The target is EthD, an ethyl tert-butyl ether degradation protein from Helotiales.

Target sequence: MASQEIVVTLLYPATEKFDMNYYLTSHMATVEKQFTPTGLTKWQVVKAAPDTGYSTVCHLWFKSKEAADECFASAGNIMADIPNYTDVKPVTIGGQVVGGN

Starting nanobody, numbered sequentially along the chain: QVQLQESGGGLVQPGGSLRLSCAASGSGSTLNYMGWYRQAPGKQREQVATISNDGSTNYADSVKGRFTISRDNAKNTVYLQMNSLKPEDTAVYYCNAYWVESSYSMEESWGQGTQVTVSS

The predicted pose of the binder on its target:
Amino acid sequence: MASQEIVVTLLYPATEKFDMNYYLTSHMATVEKQFTPTGLTKWQVVKAAPDTGYSTVCHLWFKSKEAADECFASAGNIMADIPNYTDVKPVTIGGQVVGGN
Amino acid sequence: QVQLQESGGGLVQPGGSLRLSCAASGSGSTLNYMGWYRQAPGKQREQVATISNDGSTNYADSVKGRFTISRDNAKNTVYLQMNSLKPEDTAVYYCNAYWVESSYSMEESWGQGTQVTVSS
């Protein structure tokens, strides 16, 4: 794997209030439109298995740390949209991709 | 962490104007996205106006043409100019801000609110 690639993972704690349709069709559309020009290369949303403590997981791939930093520096409107689909705040983990297929 | 302090609320007659201010203090970082929200008694909090780093703004339909959001990055302050005020604008107005830490942690702060009352 390329040593520059970054993945940022957002884990939403378990909740009864997660509007998956809005998230996939509205929220992620905004993310893709806004972040792709700056270096988002892939996104993937996972419905978490029961009893994991989380309901939804989002993976965002960026071509570099600089791209991820630039995207997140302008992400205020994306963060402000969270109450429109859930009542929880995600836990965010980011890091360098160091292996894969 | 970022602390937000609103000011400028008060009692005003219909048709009048007020200018709300929200001063940010703390980390010293430029905030990514700031906004004004309001909550009237017995109602849910609603978005009034937002402004991002690049100056892009958004307004609730109920305030378009009457309210203007702006920011002064040198003072870490966001403003809401409210013109042509109506009784239905009566609410507690809250300042809100979002930023992202270097660890990609998404952070949010709210002010304590300032009362705006529009009545004769």

All structures and binding outcomes here are computed, and none has been checked by experiment.

## Mutant 1: Y104G

The substitution strips the side chain from Y104 in the nanobody's CDR3. The starting design has no reliable pose, so the tyrosine has no assignable partners. Binding is predicted to weaken. The mutant cannot be placed reliably either, which leaves the comparison uncertain and without a structural explanation.

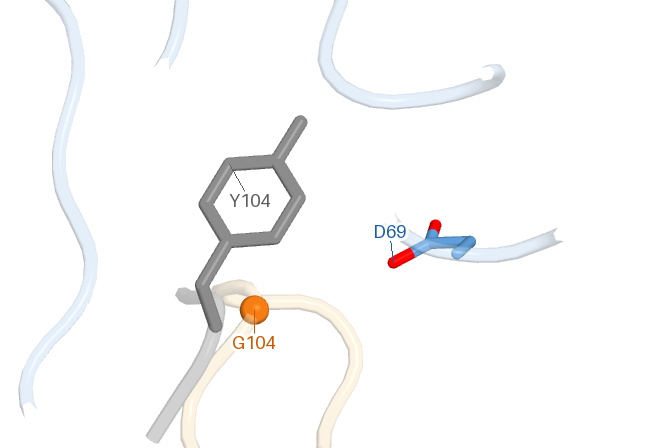
Y104G near target D69, with the old binder laid onto the new pose, the old side chain in gray, the new residue in orange and the target in blue. Here and below, any dashes link polar atoms that lie close in one sampled model; the description keeps to bonds found in a majority of the models.

## Mutant 2: N32W, N53W

Two asparagines with no established contacts, N32 in CDR1 and N53 in CDR2, become tryptophans. The modelled interaction gets weaker, though again neither design docks convincingly. Adding aromatic surface at these positions does not appear sufficient to define a binding site.

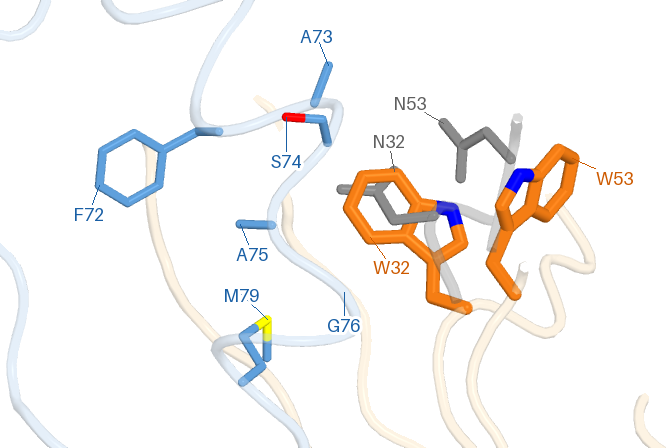
N32W and N53W, with target F72, A73, G76 and M79.

## Mutant 3: Y104F

This substitution keeps the ring of CDR3 residue Y104, still without known partners, and removes its hydroxyl. It is predicted to strengthen binding greatly, and the mutant becomes the parent.

A defined pose emerges. F104 lies against the target's strand residues I6, V8, G94 and G95 and helix residue K65, while its backbone hydrogen-bonds to target T92. Glycines leave room for a ring to lie close to a sheet. In this largely nonpolar site, a hydroxyl would probably be crowded or buried without a partner.

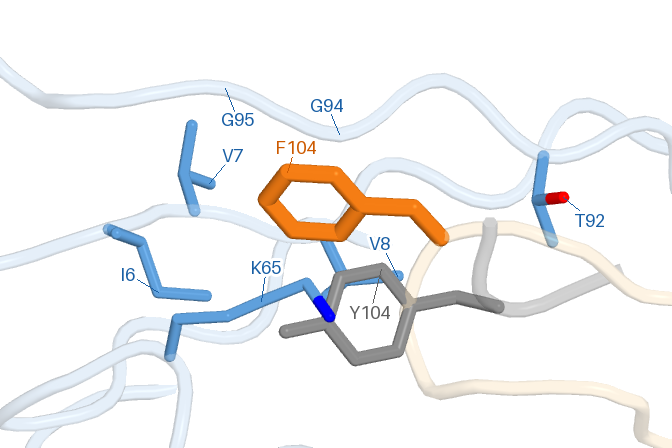
Y104F, with target I6, V8, K65, T92, G94 and G95.

## Mutant 4: T50R, S102F

In CDR2, T50 rests against target P83; in CDR3, S102 only grazes target K65 and D69. They become arginine and phenylalanine. The pair is predicted to destabilize the complex severely, and the pose is no longer reliable. Either larger side chain could crowd the target's helices, but their effects cannot be separated.

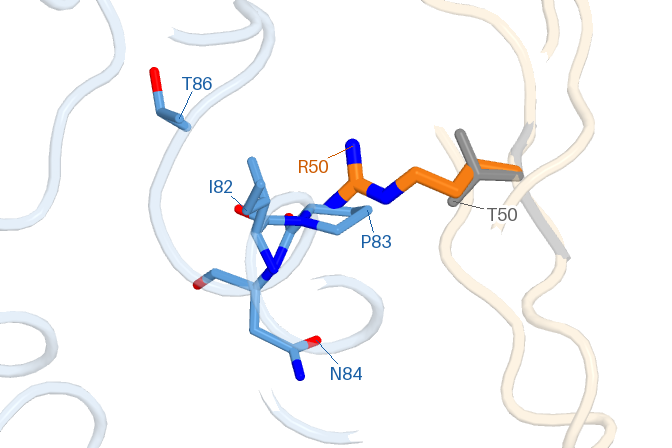
T50R near target I82, P83 and N84, with the mutant laid onto the parent's pose.

## Mutant 5: M106L

Leucine replaces M106 of CDR3, which touches target L10, F72, M79 and T92, bridging strands and helices. The modelled interaction gets much weaker, with no dependable pose. Since both residues are hydrophobic, shape is the likely issue: flexible, unbranched methionine can thread into a space that forked leucine may not fit.

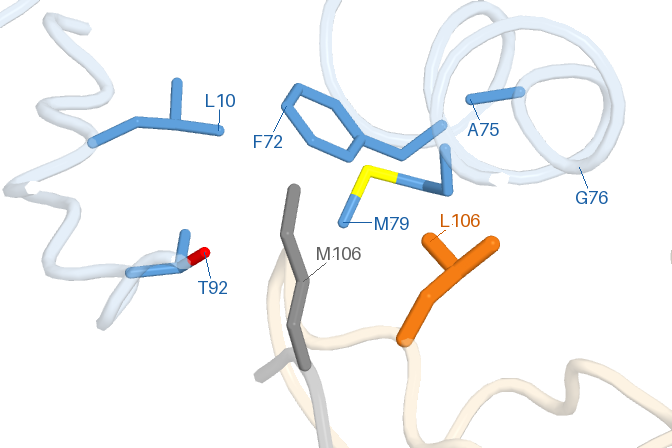
M106L, with target L10, F72, M79 and T92.

## Mutant 6: F104I

Isoleucine takes the place of the CDR3 ring that covers target I6, V8, K65, G94 and G95. A large loss of binding is predicted, and the nanobody no longer settles into a clear position. Together with the glycine and tyrosine results, this suggests that the site needs a side chain that is both flat and nonpolar.

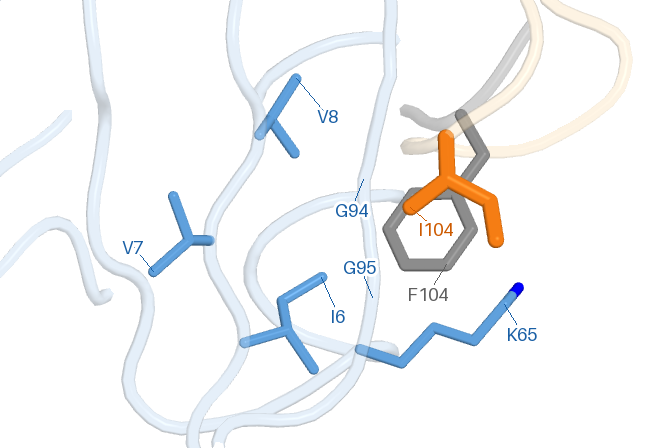
F104I, with target I6, V8, K65, G94 and G95.

## Mutant 7: V100A, S102N

Both substitutions are in CDR3, where V100 contacts target F72 and M79, and S102 brushes target K65 and D69. Together they are predicted to weaken binding sharply. No trustworthy pose remains to show whether the smaller residue at 100, the amide at 102 or their combination is responsible.

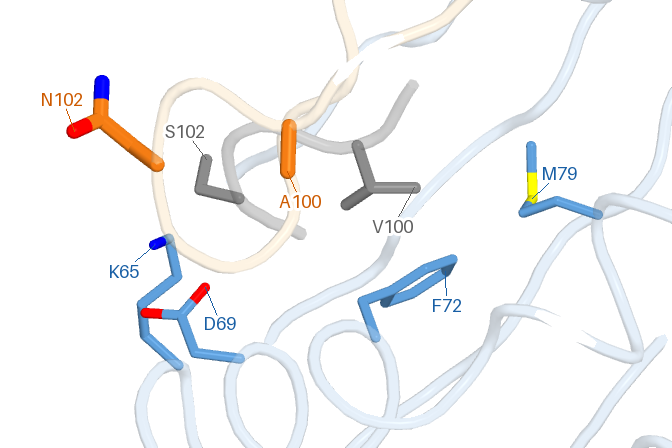
V100A and S102N near target K65, D69, F72 and M79, with the mutant laid onto the parent's pose.

## Mutant 8: S103R, S105N

S103 in CDR3 nestles against target A68, D69 and F72, hydrogen-bonding to D69 through both backbone and side chain. Nearby S105 makes only glancing contact with target T92. With arginine and asparagine in their places, the modelled complex is far less stable and its pose uncertain. Arginine might pair with D69, but is plausibly too long for this close approach to the helix. S105N may also contribute.

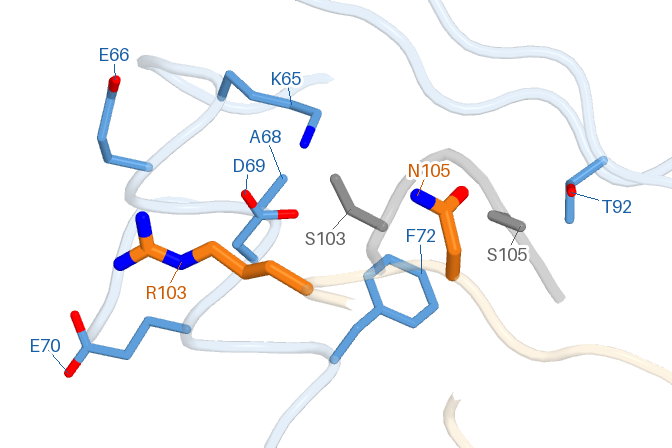
S103R and S105N near target A68, D69, F72 and T92, with the mutant laid onto the parent's pose.

## Mutant 9: Y33F

The hydroxyl is removed from Y33 in CDR1, a residue that leans on target P83 and K89. This is predicted to destabilize the complex greatly, leaving no reliable pose. The parent shows no hydrogen bond from that hydroxyl to the target, so the contacts do not explain the loss.

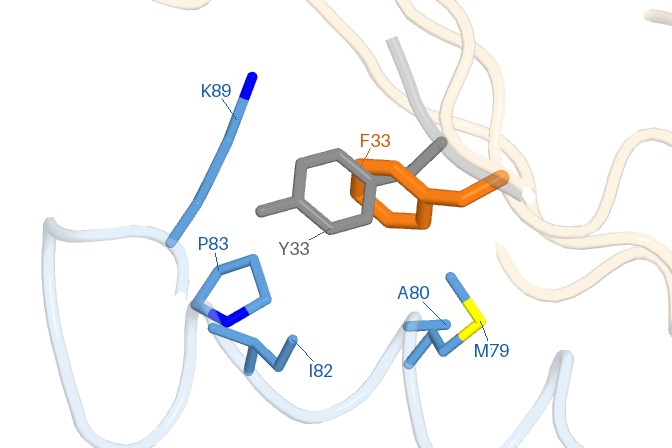
Y33F, with target M79, P83 and K89.

## Mutant 10: Y98F

Y98 in CDR3 touches target M79, K89 and P90 and hydrogen-bonds to the P90 backbone. Changing it to phenylalanine is predicted to strengthen binding, and this mutant is the new parent.

F98 keeps K89 and P90 and contacts target I82 in place of M79. The hydrogen bond is gone. It may have barely repaid the cost of taking the hydroxyl out of water, so that a plain ring suits these hydrophobic neighbors better.

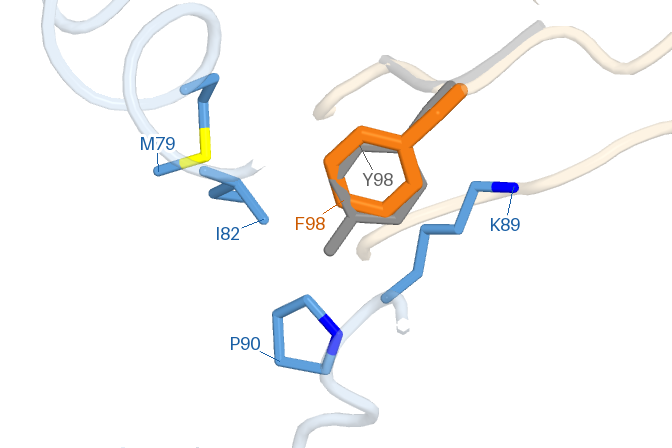
Y98F, with target M79, I82, K89 and P90.

## Mutant 11: N32H, Y33V, S103A

In CDR1, N32 touches target M79, and Y33 touches target P83 and K89. In CDR3, S103 sits against target A68, D69 and F72, with its two hydrogen bonds to D69. They become histidine, valine and alanine. The modelled interaction gets much stronger, and all three substitutions are carried forward.

H32 hydrogen-bonds to the backbone of target F72 and A73 and lies against G76 and M79. V33 meets target M79 and A80. A103 keeps the serine's neighbors and the backbone bond to D69, and adds target K65, so the serine hydroxyl is dispensable here.

Elsewhere, binder Q47 takes over from T50 at target P83, and binder S52 shifts from target A80 to G76. Binder M106 loses target M79 but gains a backbone hydrogen bond to T92. The nanobody seems to seat differently along the helices, and no single substitution can take the credit.

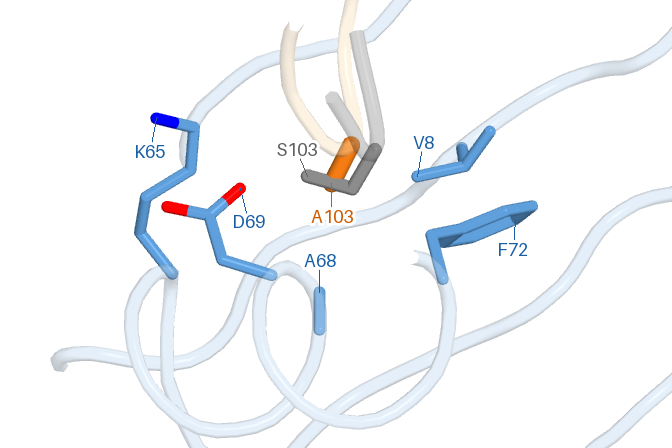
S103A, with target K65, A68, D69 and F72.

## Mutant 12: F98I

In the present parent, the CDR3 ring of F98 contacts target M79, K89 and P90. Substituting isoleucine is predicted to weaken binding.

I98 retains M79 and K89 but misses P90. Binder F104 loses its backbone bond to target T92, and binder N58 and A103 lose target P83 and K65, respectively. In exchange, binder N58 bonds to the backbone of target A80 and binder M106 regains target M79. Both aromatic residues reach P90, so a ring probably spans this gap better.

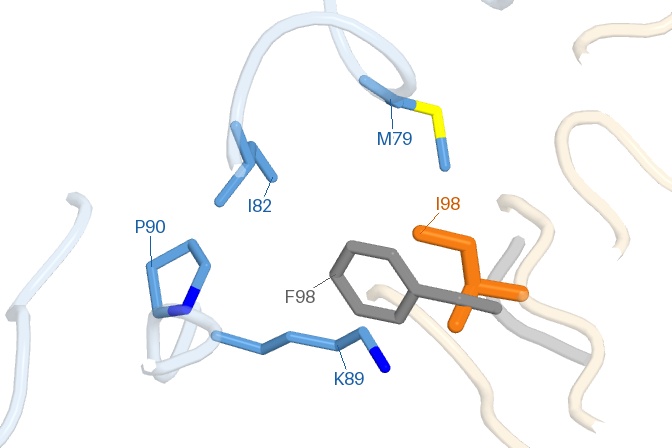
F98I, with target M79, I82, K89 and P90.

## Mutant 13: S102N, A103P, F104Y

Three consecutive CDR3 residues change. S102 skims target K65 and D69, A103 hugs the same helix with a backbone bond to D69, and F104 covers the target's strands around V8 and G94. The predicted complex is strongly destabilized and has no clear pose.

Each substitution is suspect. Proline lacks the backbone NH needed to donate a hydrogen bond, tyrosine restores the hydroxyl whose removal helped in mutant 3, and S102N was also present in mutant 7.

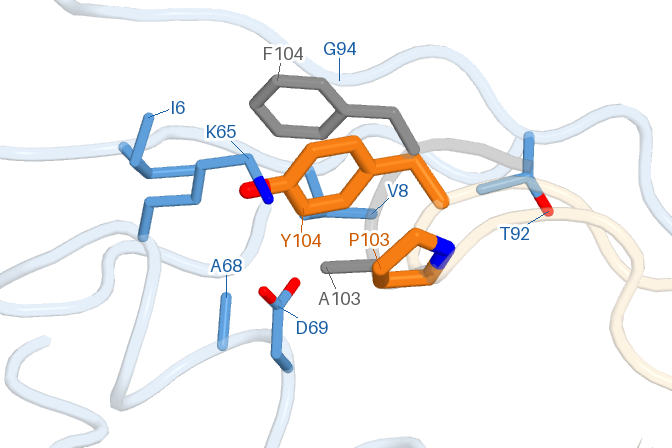
F104Y and A103P, with target I6, V8, A68, D69 and G94.

## Mutant 14: S56I, V100A

S56 in CDR2 lies just within reach of target N77 and A80, while V100 in CDR3 contacts target F72 and M79. Isoleucine and alanine at these positions are predicted to stabilize the complex, so the mutant becomes the parent.

I56 makes fuller contact with N77 and A80, plausibly covering helix surface that serine left open. A100 keeps only F72, but binder M106 picks up M79. Binder A103 loses target K65. The gain belongs to the pair. Tolerance of A100 here casts suspicion on S102N in mutant 7, although that parent was different.

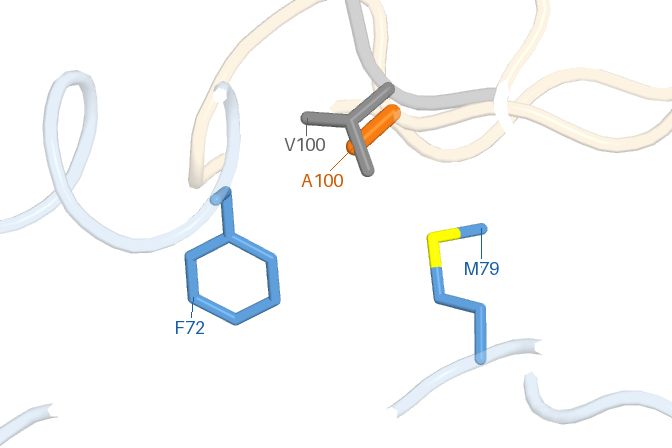
V100A, with target F72 and M79.

## Mutant 15: H32Y

Tyrosine replaces H32 in CDR1, which hydrogen-bonds to the backbone of target F72 and A73 and touches A73, G76 and M79. The modelled interaction weakens greatly.

Y32 keeps the F72 bond and contacts target F72, A75, G76 and M79, but loses A73. Farther away, binder Q47 and N58 both leave target P83, and binder N96 loses its hydrogen bond to target K89. The longer side chain probably shifts the nanobody, whereas compact histidine fits close to the helix.

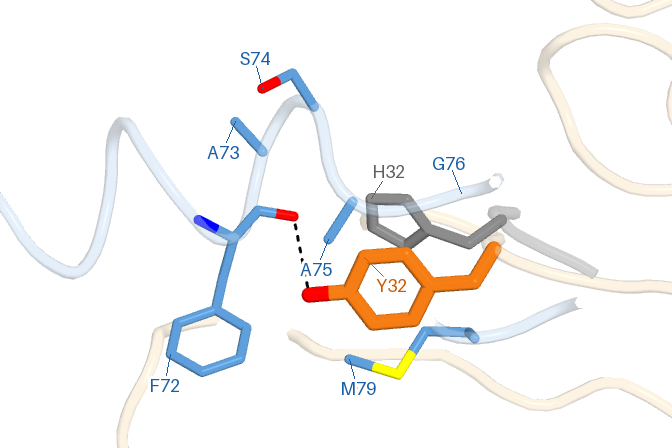
H32Y, with target F72, A73, A75, G76 and M79.

## Mutant 16: S52W, N58H, S105H

In CDR2, S52 sits against target G76, and N58 touches target P83 and bonds to the A80 backbone. S105 in CDR3 hardly reaches target T92. Tryptophan at 52 with histidines at 58 and 105 is predicted to weaken binding substantially.

W52 spreads over target M79, A80, I82 and P83, H58 preserves the asparagine's contacts, and H105 finds no lasting partner. Binder H32, however, loses target G76 and A73, including the A73 hydrogen bond. Tryptophan may gain its contacts by displacing CDR1, though it is not tested alone.

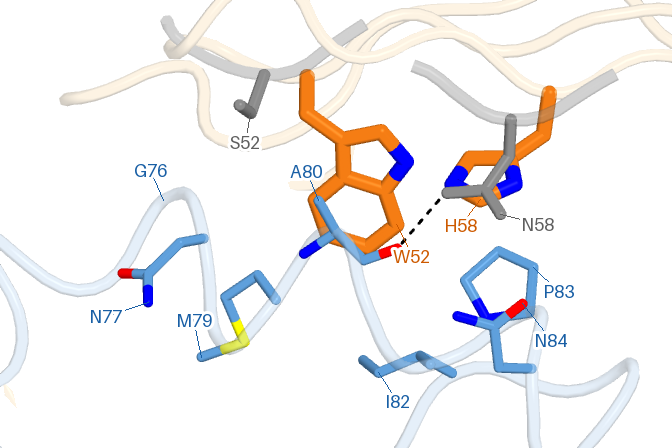
S52W and N58H, with target G76, M79, A80, I82 and P83.

## Mutant 17: S52A, A100G

Two small residues shrink further: S52 in CDR2, against target G76, and A100 in CDR3, against target F72. The modelled interaction becomes far weaker, and the parent stays.

A52 still touches G76, but G100 makes no stable contact, and binder H32 again loses target A73 and G76. Glycine may loosen CDR3 as well as removing the contact with F72, or the serine hydroxyl may help organize the loops. This pair cannot distinguish the two.

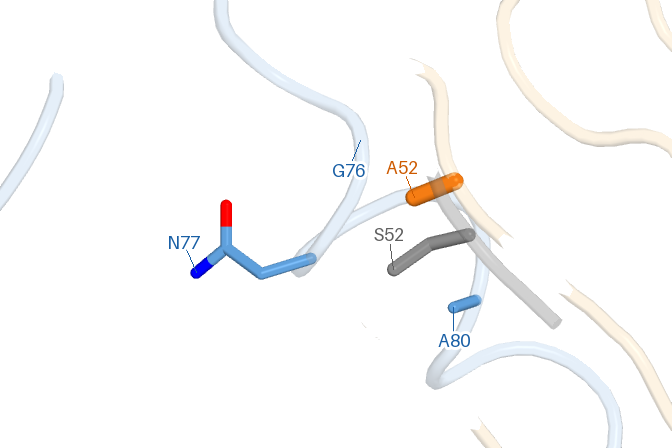
S52A, with target G76, N77 and A80.

## What the predictions favor

The best design is mutant 14, carrying N32H, Y33V, S56I, Y98F, V100A, S103A and Y104F. It has a well-defined modelled interface and is predicted to bind far more strongly than the starting nanobody.

Final sequence: QVQLQESGGGLVQPGGSLRLSCAASGSGSTLHVMGWYRQAPGKQREQVATISNDGITNYADSVKGRFTISRDNAKNTVYLQMNSLKPEDTAVYYCNAFWAESAFSMEESWGQGTQVTVSS

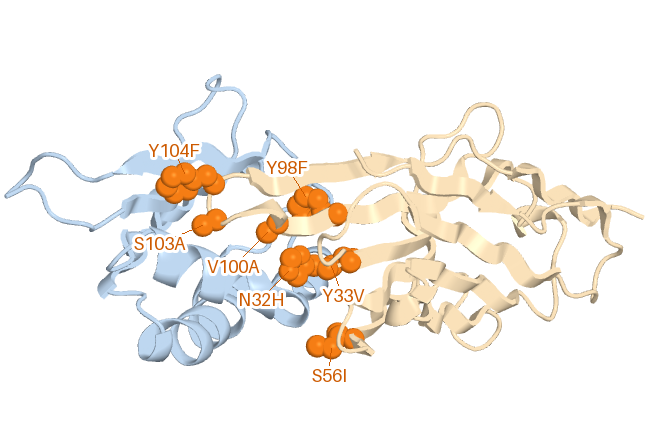
The final complex, with the target in pale blue, the binder in pale orange and side chains that differ from the start as orange spheres.

The predictions favor a CDR3 that lays precisely shaped nonpolar side chains across the target's strands and helices. The clearest preferences are phenylalanine at binder 104 over target I6, V8, G94 and G95, methionine at 106 between target F72, M79 and T92, and phenylalanine at 98 beside target K89 and P90. Backbone hydrogen bonds from binder 104 and 106 to target T92, and from 103 to target D69, accompany this packing.

Along the target's helices, the models favor compact histidine at binder 32, bonding to the F72 and A73 backbone. Combined substitutions also support alanine at binder 100 and 103, and valine at 33 and isoleucine at 56 near target A80. Polar contacts complete the interface: binder N58 bonds to the target's A80 backbone, and target K89 receives hydrogen bonds from binder Y37 and N96 and a salt bridge from E108.

The predictions argue against tyrosine or isoleucine at binder 98 and 104, leucine at 106 and tyrosine at 32. Less certainly, since these changes came in groups, they disfavor enlarging 50, 102 or 105, replacing S52, and placing glycine at 100 or arginine or proline at 103.